The target is a DUF2141 domain-containing protein from Echinicola.

Target sequence: MTITLLSLILLHLALPLPEEYAGTEIIIDNIDLSLGGNIKIQVFNELAVTSDRMVPILEKTIAANGDKSPITLAQLSTGKYMIAIMHDCNGNGKMDYSFFGVPKEGYAFSGQFSCGLKSAGPKFHMIKLNEGLQQVRMHLCY

Starting minibinder: MTEKEIIDLVERGTIQQILDELDAIEDKEEKKYFARVAFRYIDDNADKYPNEWNFLMIELSEVLRQ

Here is the predicted structure of the unmutated complex.
Amino acid sequence: MTITLLSLILLHLALPLPEEYAGTEIIIDNIDLSLGGNIKIQVFNELAVTSDRMVPILEKTIAANGDKSPITLAQLSTGKYMIAIMHDCNGNGKMDYSFFGVPKEGYAFSGQFSCGLKSAGPKFHMIKLNEGLQQVRMHLCY
Amino acid sequence: MTEKEIIDLVERGTIQQILDELDAIEDKEEKKYFARVAFRYIDDNADKYPNEWNFLMIELSEVLRQ
């Protein structure tokens, strides 16, 4: 009796409850601390990345200091996301470009990304964030 | 600007030149048209552009939301 009743209660709780969320920590390598400023992190979901309405669903700014601690993101639904990182040296919230049109500030994307390589487009920077806790390591390019 | 003029700029220009041209447009609908043409062309031709051009796409999309 008690086992059967408990099973029914657990079934009702399980069916309506979403359990498809990701806990995500970001580890950023290669920050040039000599530049000061902030690191801006933007997260885009799959809908944003596949449309011309690329609205970040989450933004976070941290100081560009020597702290190597993982950066905790707010909880996200499981799914595909692009994570974009910018070293915002002057605090204007936008990427600055040199006279020759290259970024003057450090940057990184998740997924398929290497410094100096051609893009395959924003959708190839998407990574799958799974249920539970995971760490995403990103390496800044200067 | 016409579609052809925008595409020519995107094919030959730097990110800063494209942003400067976009910022010079005062008419809201004309600015959105520029952003849409540029965004679509870069997205369709992404394999021809370095990764940092994805930040330009983010900025173009901000204009489209206005």
């Amino acid at each position: 009796m008690t086992i059967t009743l408990l099973s029914l209660i657990l079934l009702h709780l399980a069916l309506p409850l979403p359990e498809e969320y990701a806990g995500t920590e970001i580890i950023i390598d290669n920050i040039d601390l000599s530049l000061g400023g902030n690191i801006k992190i933007q997260v885009f979901n799959e809908l944003a990345v596949t449309s011309d309405r690329m609205v970040p669903i989450l933004e976070k700014t941290i100081a560009a200091n020597g702290d190597k601690s993982p950066i905790t993101l707010a909880q996200l639904s499981t799914g595909k996301y692009m994570i974009a990182i910018m070293h915002d040296c002057n605090g204007n919230g936008k990427m600055d470009y040199s006279f020759f049109g290259v970024p003057k500030e450090g940057y990184a994307f998740s997924g398929q990304f290497s410094c100096g390589l051609k893009s395959a487009g924003p959708k190839f920077h998407m990574i799958k964030l799974n249920e539970g806790l995971q760490q995403v390591r990103m390496h800044l390019c200067y | 600007m016409t579609e052809k003029e925008i595409i020519d700029l995107v094919e030959r220009g730097t990110i800063q030149q494209i942003l400067d041209e976009l910022d010079a447009i005062e008419d809201k609908e004309e600015k959105k048209y520029f952003a849409r043409v540029a965004f679509r062309y870069i997205d369709d031709n992404a394999d021809k552009y370095p990764n940092e051009w994805n930040f330009l796409m983010i900025e173009l999309s901000e204009v489209l939301r206005q």

All structures and binding outcomes here are computed predictions, not measurements.

## Step 1: Phe39Leu

Binder Phe39, on helix 3, rests against target Ser51, Asp52 and Met54. Replacing it with leucine is predicted to diminish binding, so the starting design remains the baseline. The variant cannot be placed confidently; leucine may cover this loop less well than a flat ring.

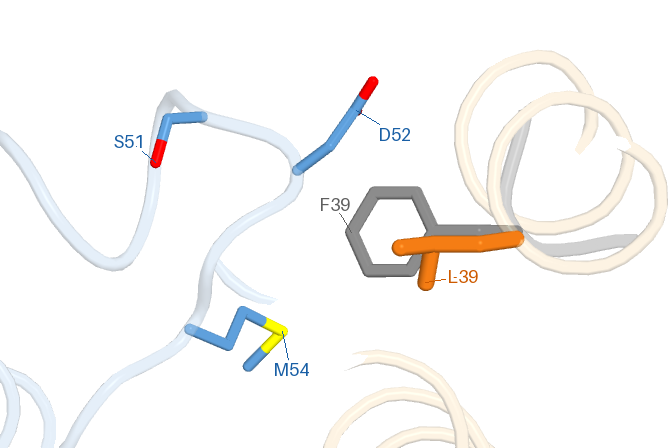
Phe39Leu beside target Ser51, Asp52 and Met54, with the old side chain gray, the new one orange and target residues blue. Only one of the repeated predictions is pictured each time, with dashes for its possible hydrogen bonds; the discussion ignores those that don't recur across predictions.

## Step 2: Ile15Leu + Phe55Tyr

Binder Ile15 touches target Tyr97, while Phe55, on helix 4, sits among target Ala84, Met86, Met95, Tyr107 and Phe109. The pair is predicted to diminish binding and is dropped. No reliable pose emerges. Burying a hydroxyl in that greasy patch could be costly, but the reshaped residue 15 may also contribute.

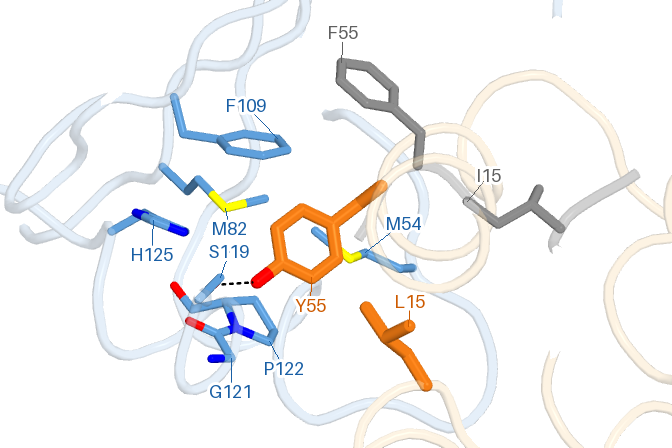
Ile15Leu + Phe55Tyr, with target residues including Met54, Met82, Phe109 and Pro122.

## Step 3: Ile58Val

Further along helix 4, Ile58 leans on target Phe44. Trimming it to valine is predicted to diminish binding, and isoleucine stays. The docking becomes uncertain, perhaps because a side chain one carbon smaller reaches the ring less well.

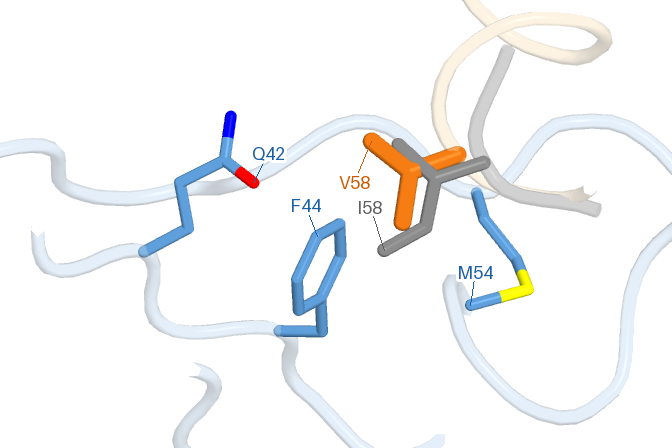
Ile58Val with target Gln42, Phe44 and Met54.

## Step 4: Asn51His + Glu52Ala

Binder Asn51 contacts target Phe109 and Phe113 and hydrogen-bonds to the backbone of Ser114, Leu117 and Ser119. Its neighbour Glu52 touches target Pro103 and hydrogen-bonds to Tyr107. Predicted binding is about unchanged, and the baseline stands.

His51 keeps both phenylalanine contacts but exchanges the backbone bonds for one to target His125, while Ala52 retains only Pro103. Either the lost bonds contribute little, or the new contacts compensate.

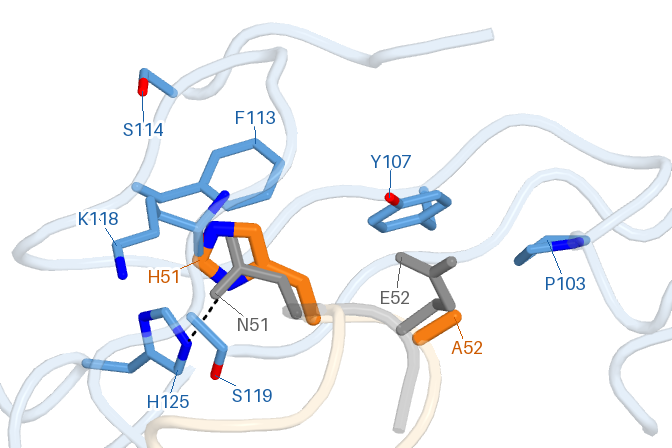
Asn51His + Glu52Ala with target residues including Pro103, Tyr107, Phe113 and His125.

## Step 5: Ser61Glu

Binder Ser61 lies against target Arg53 and Met54, hydrogen-bonding to the latter's backbone. Glutamate is predicted to diminish binding and is not kept. Its placement is unresolved, but it is probably too large here and cannot donate serine's hydrogen bond.

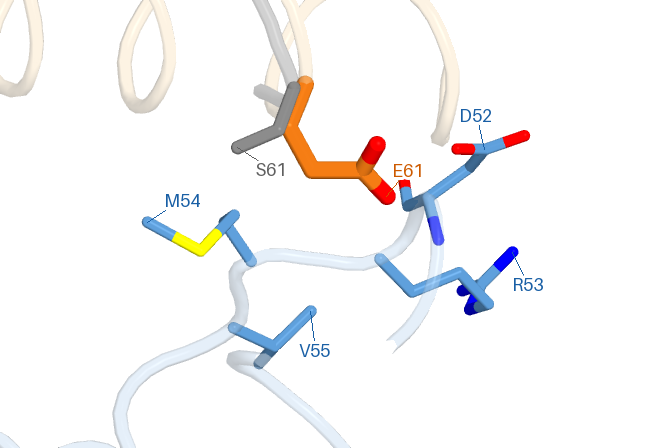
Ser61Glu with target Asp52, Arg53, Met54 and Val55.

## Step 6: Leu56Glu + Leu64Asp

Binder Leu56 only grazes target Tyr97; Leu64 contacts target Asp52 and bonds through its own backbone to Arg53. Together the substitutions are predicted to diminish binding, so both leucines remain. There is no dependable pose. Repulsion between the new Asp64 and target Asp52 is plausible, though neither substitution is tested alone.

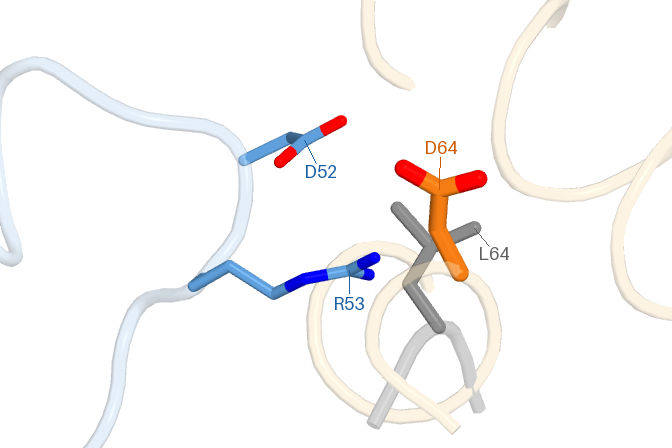
Leu64Asp laid onto the earlier design's pose, with target Asp52 and Arg53.

## Step 7: Gln16Asn

Gln16, on the binder's helix 2, just brushes target Tyr97. Asparagine is predicted to leave binding much the same and is not adopted. It gains a hydrogen bond to the backbone of target Ser98, while binder Thr14 loses touch with Gly101. Such a peripheral bond may do little more than replace one to water.

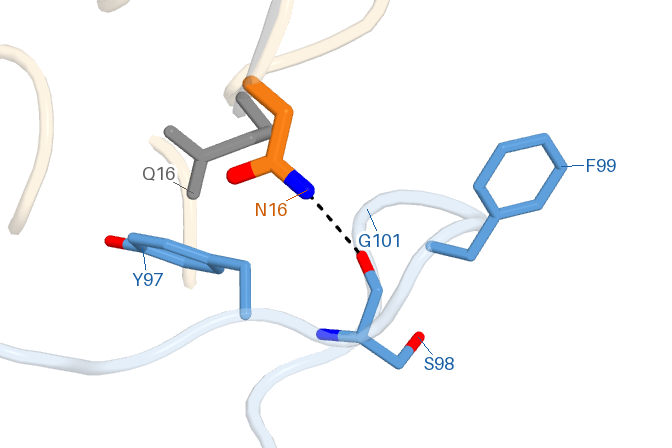
Gln16Asn with target Tyr97, Ser98, Phe99 and Gly101.

## Step 8: Phe55Lys

Lysine replaces the binder ring that nestles among target Ala84, Met86, Met95, Tyr107 and Phe109. This is predicted to diminish binding, and Phe55 is retained. The complex cannot be modelled with confidence, but a flexible, charged chain is probably a poor substitute in such nonpolar surroundings.

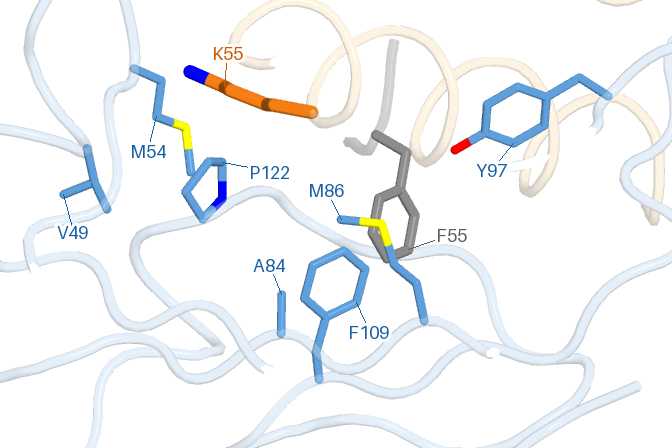
Phe55Lys with target residues including Ala84, Met86, Tyr97 and Phe109.

## Step 9: Ser61Ala

Alanine removes the hydroxyl with which binder Ser61 bonds to the backbone of target Met54. It is predicted to diminish binding and is discarded. Although the pose is uncertain, crowding can hardly explain this result. Alanine and glutamate both lack the hydroxyl, suggesting that the hydrogen bond itself matters.

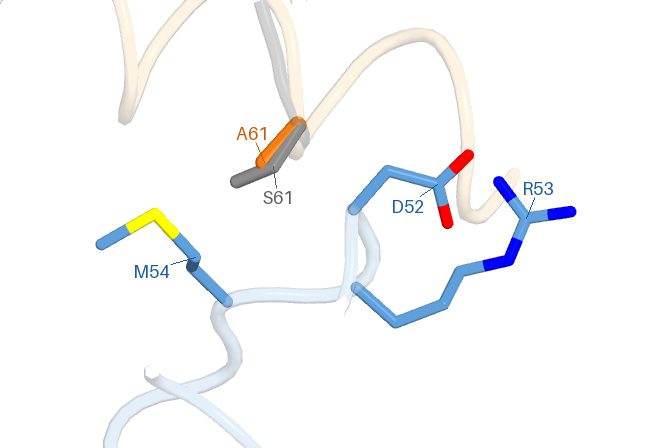
Ser61Ala laid onto the earlier design's pose, with target Asp52, Arg53 and Met54.

## Step 10: Tyr49Glu + Asn54Tyr

Binder Tyr49 shares a backbone hydrogen bond with target Ser119. Binder Asn54 sits against target Phe109 and Pro122 and bonds to Ser119 and His125. The combination is predicted to diminish binding, leaving the baseline as it is. Without a trustworthy structure the cause stays open: tyrosine may overfill a compact polar site, or the acid at 49 may be unwelcome.

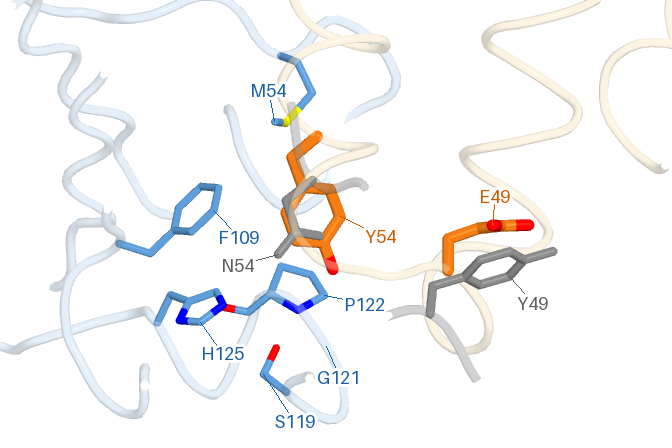
Tyr49Glu + Asn54Tyr with target residues including Phe109, Ser119, Pro122 and His125.

## Step 11: Met57Ala

Binder Met57 lies against target Pro122. Cutting it back to alanine is predicted to diminish binding, so methionine stays. No clear binding mode results; a methyl group is presumably too short to cover the proline ring.

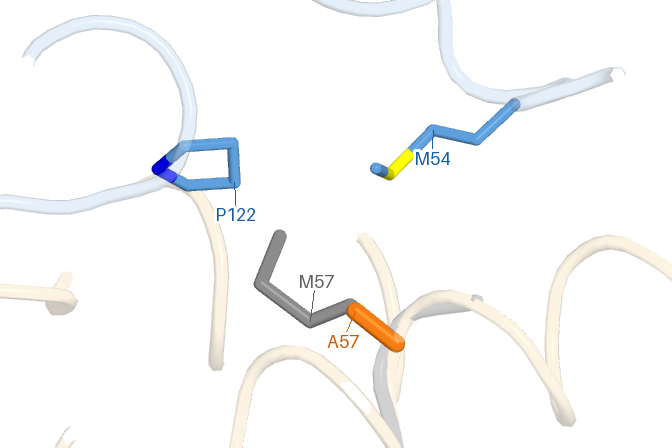
Met57Ala with target Met54 and Pro122.

## Step 12: Arg65Tyr

Near the binder's C-terminus, Arg65 touches target Val55 and hydrogen-bonds to the Met54 backbone. Tyrosine is predicted to boost binding greatly, and this design becomes the baseline.

Tyr65 lies against target Asp52 and Arg53 and hydrogen-bonds to Asp52. Binder Ile58 gains contact with target Met54, although some interactions go, including the bond from Leu64 to target Arg53. The ring probably suits this loop by offering a broad surface and a hydroxyl without placing a positive charge near Arg53.

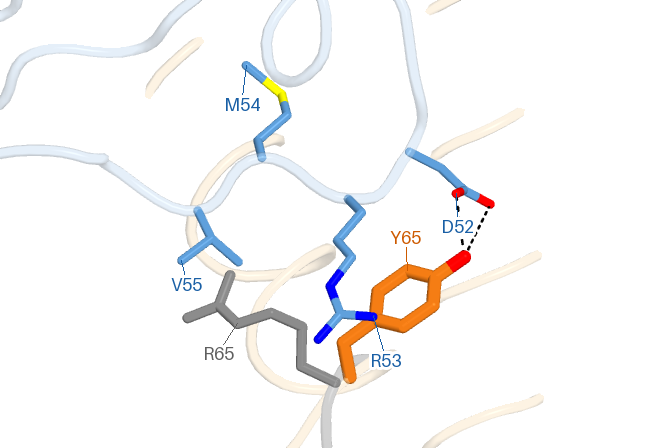
Arg65Tyr with target Asp52, Arg53, Met54 and Val55.

## Step 13: Asp47Ser

Binder Asp47 scarcely reaches target Lys118 and Ser119. With serine, predicted binding holds about level, so aspartate stays. The contact remains just as marginal, suggesting that this side chain contributes little.

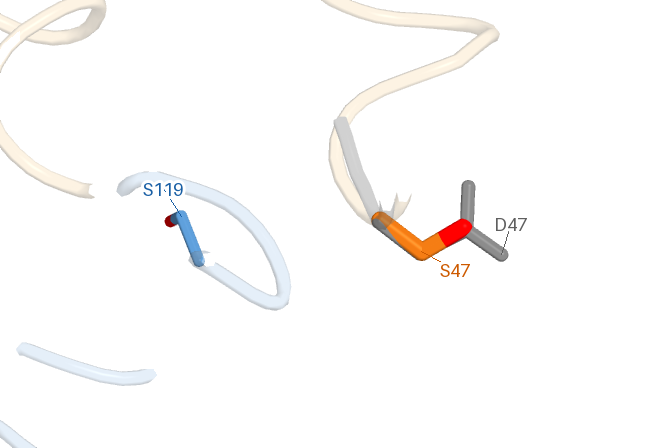
Asp47Ser with target Ser119.

## Step 14: Asn51Asp + Glu52Trp

In the baseline, binder Asn51 contacts target Phe109, Phe113 and Ser119 and bonds to the Ser114 and Leu117 backbones. Binder Glu52 meets target Pro103 and Tyr107. The pair is predicted to boost binding, and both substitutions are carried forward.

Trp52 spreads across target Tyr97, Val102, Pro103 and Tyr107 and hydrogen-bonds to the Gly101 backbone. Asp51 gives up the backbone bonds and takes over glutamate's bond to Tyr107. The indole's wider coverage is an attractive explanation, but its effect cannot be separated from that of Asp51.

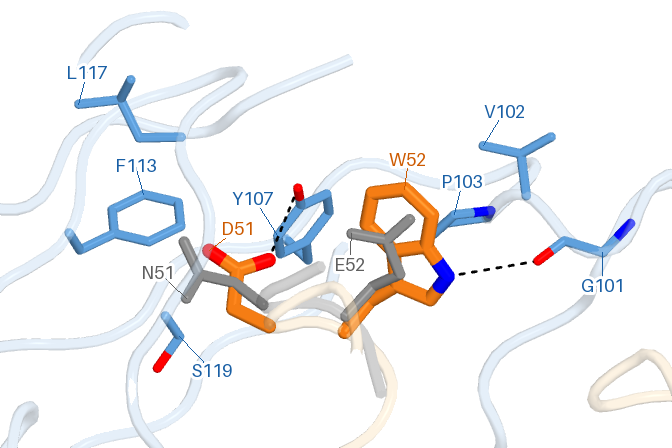
Asn51Asp + Glu52Trp with target residues including Gly101, Val102, Pro103, Tyr107 and Phe113.

## Step 15: Phe39Tyr

This substitution adds a hydroxyl to the binder ring facing target Ser51, Asp52 and Met54. It is predicted to diminish binding and is left behind.

Tyr39 keeps those contacts and bonds to the Ser51 backbone, and binder Glu62 gains a salt bridge to target Lys94. Meanwhile, binder Asp51 loses its bond to target Tyr107, and Leu64 its contact with Asp52. These mixed changes do not clearly explain the result.

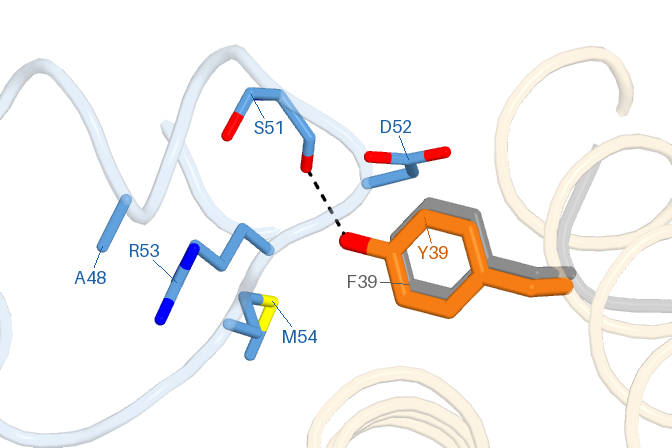
Phe39Tyr with target Ala48, Ser51, Asp52, Arg53 and Met54.

## Step 16: Tyr49Arg

Tyr49, in the binder loop before helix 4, now only skims target Lys118 and Ser119. Arginine is predicted to boost binding and enters the baseline.

The backbones of binder Arg49 and Asp47 bond to target Ser119, Pro50 meets target Leu117, and Asp51 pairs backbones with target Lys118. Asp51 loses its bond to Tyr107, and Trp52 its contact with Tyr97. Since the gains are mostly main-chain interactions, arginine may act indirectly, by letting the loop settle closer.

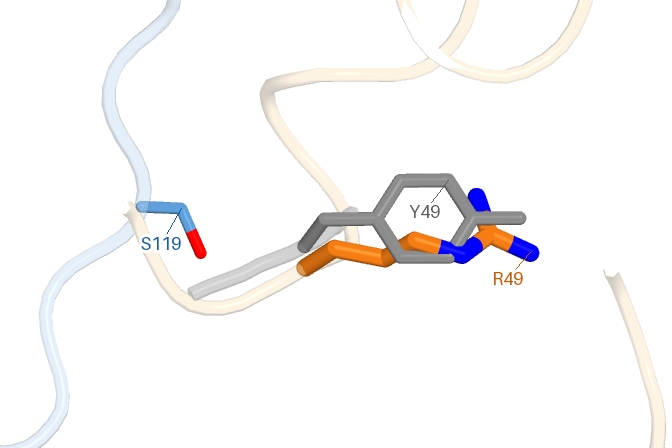
Tyr49Arg with target Ser119.

## Step 17: Asp51Glu

Besides its backbone bond to target Lys118, binder Asp51 touches target Phe109, Phe113, Ala120 and His125. Lengthening it to glutamate makes little difference to predicted binding, and the baseline is kept.

Glu51 hydrogen-bonds to target Ser114, Cys115 and Gly116 but lets go of Phe109 and Lys118, and the binder also loses packing against Leu117 and Met86. The gains and losses appear to cancel.

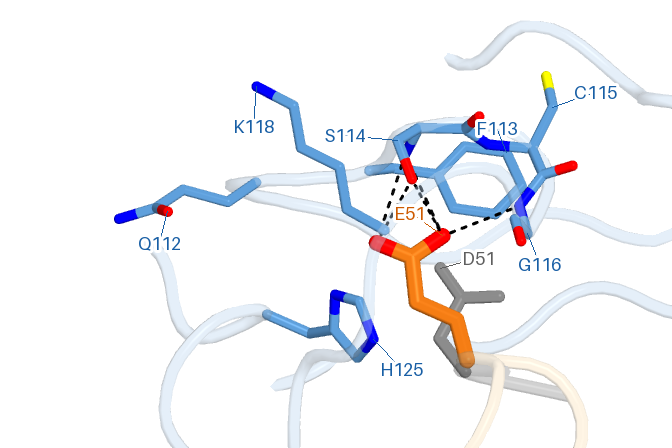
Asp51Glu with target residues including Phe113, Ser114, Cys115, Gly116 and His125.

## The final design

The best design carries Tyr49Arg + Asn51Asp + Glu52Trp + Arg65Tyr. Its interface is modelled confidently, and together these substitutions are predicted to boost binding greatly over the start.

Final sequence: MTEKEIIDLVERGTIQQILDELDAIEDKEEKKYFARVAFRYIDDNADKRPDWWNFLMIELSEVLYQ

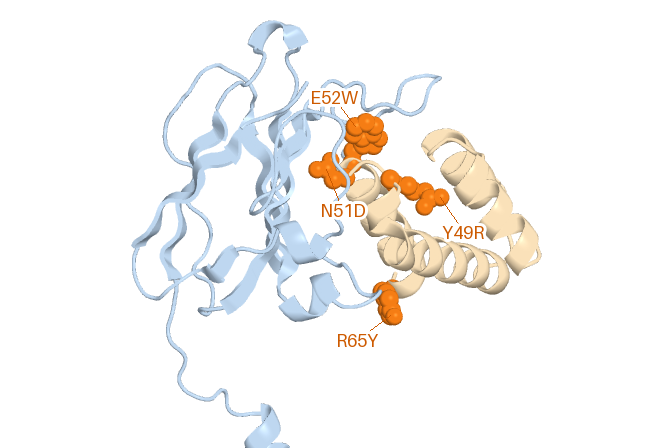
The final complex, with the target pale blue, the binder pale orange and the side chains that differ from the start as orange spheres.

## What this target wants

The predictions favor an interface carried by binder helix 4, with substantial hydrophobic side chains at its centre: Phe55 in the target patch around Met86 and Phe109, Met57 on Pro122, and Ile58 on Phe44. Alongside them, binder Asn54 supplies compact hydrogen bonding to target Ala120 and His125.

Against the target's Ser51 to Met54 loop, they favor phenylalanine at binder position 39, serine's small hydroxyl at 61 and, especially, tyrosine at 65, with leucine retained at 64. At the other end of the helix they favor arginine at 49 and tryptophan at 52, the latter introduced together with aspartate at 51, a position that seems to tolerate several polar residues.

They argue against shrinking the central hydrophobic residues, putting lysine at 55, removing the hydroxyl at 61, or swapping Phe39 for leucine or tyrosine. Tyrosine at 54 or 55 and acids at 49, 56 or 64 are suspect, though only on evidence from paired substitutions. An extra hydrogen bond alone is no assurance of better predicted binding.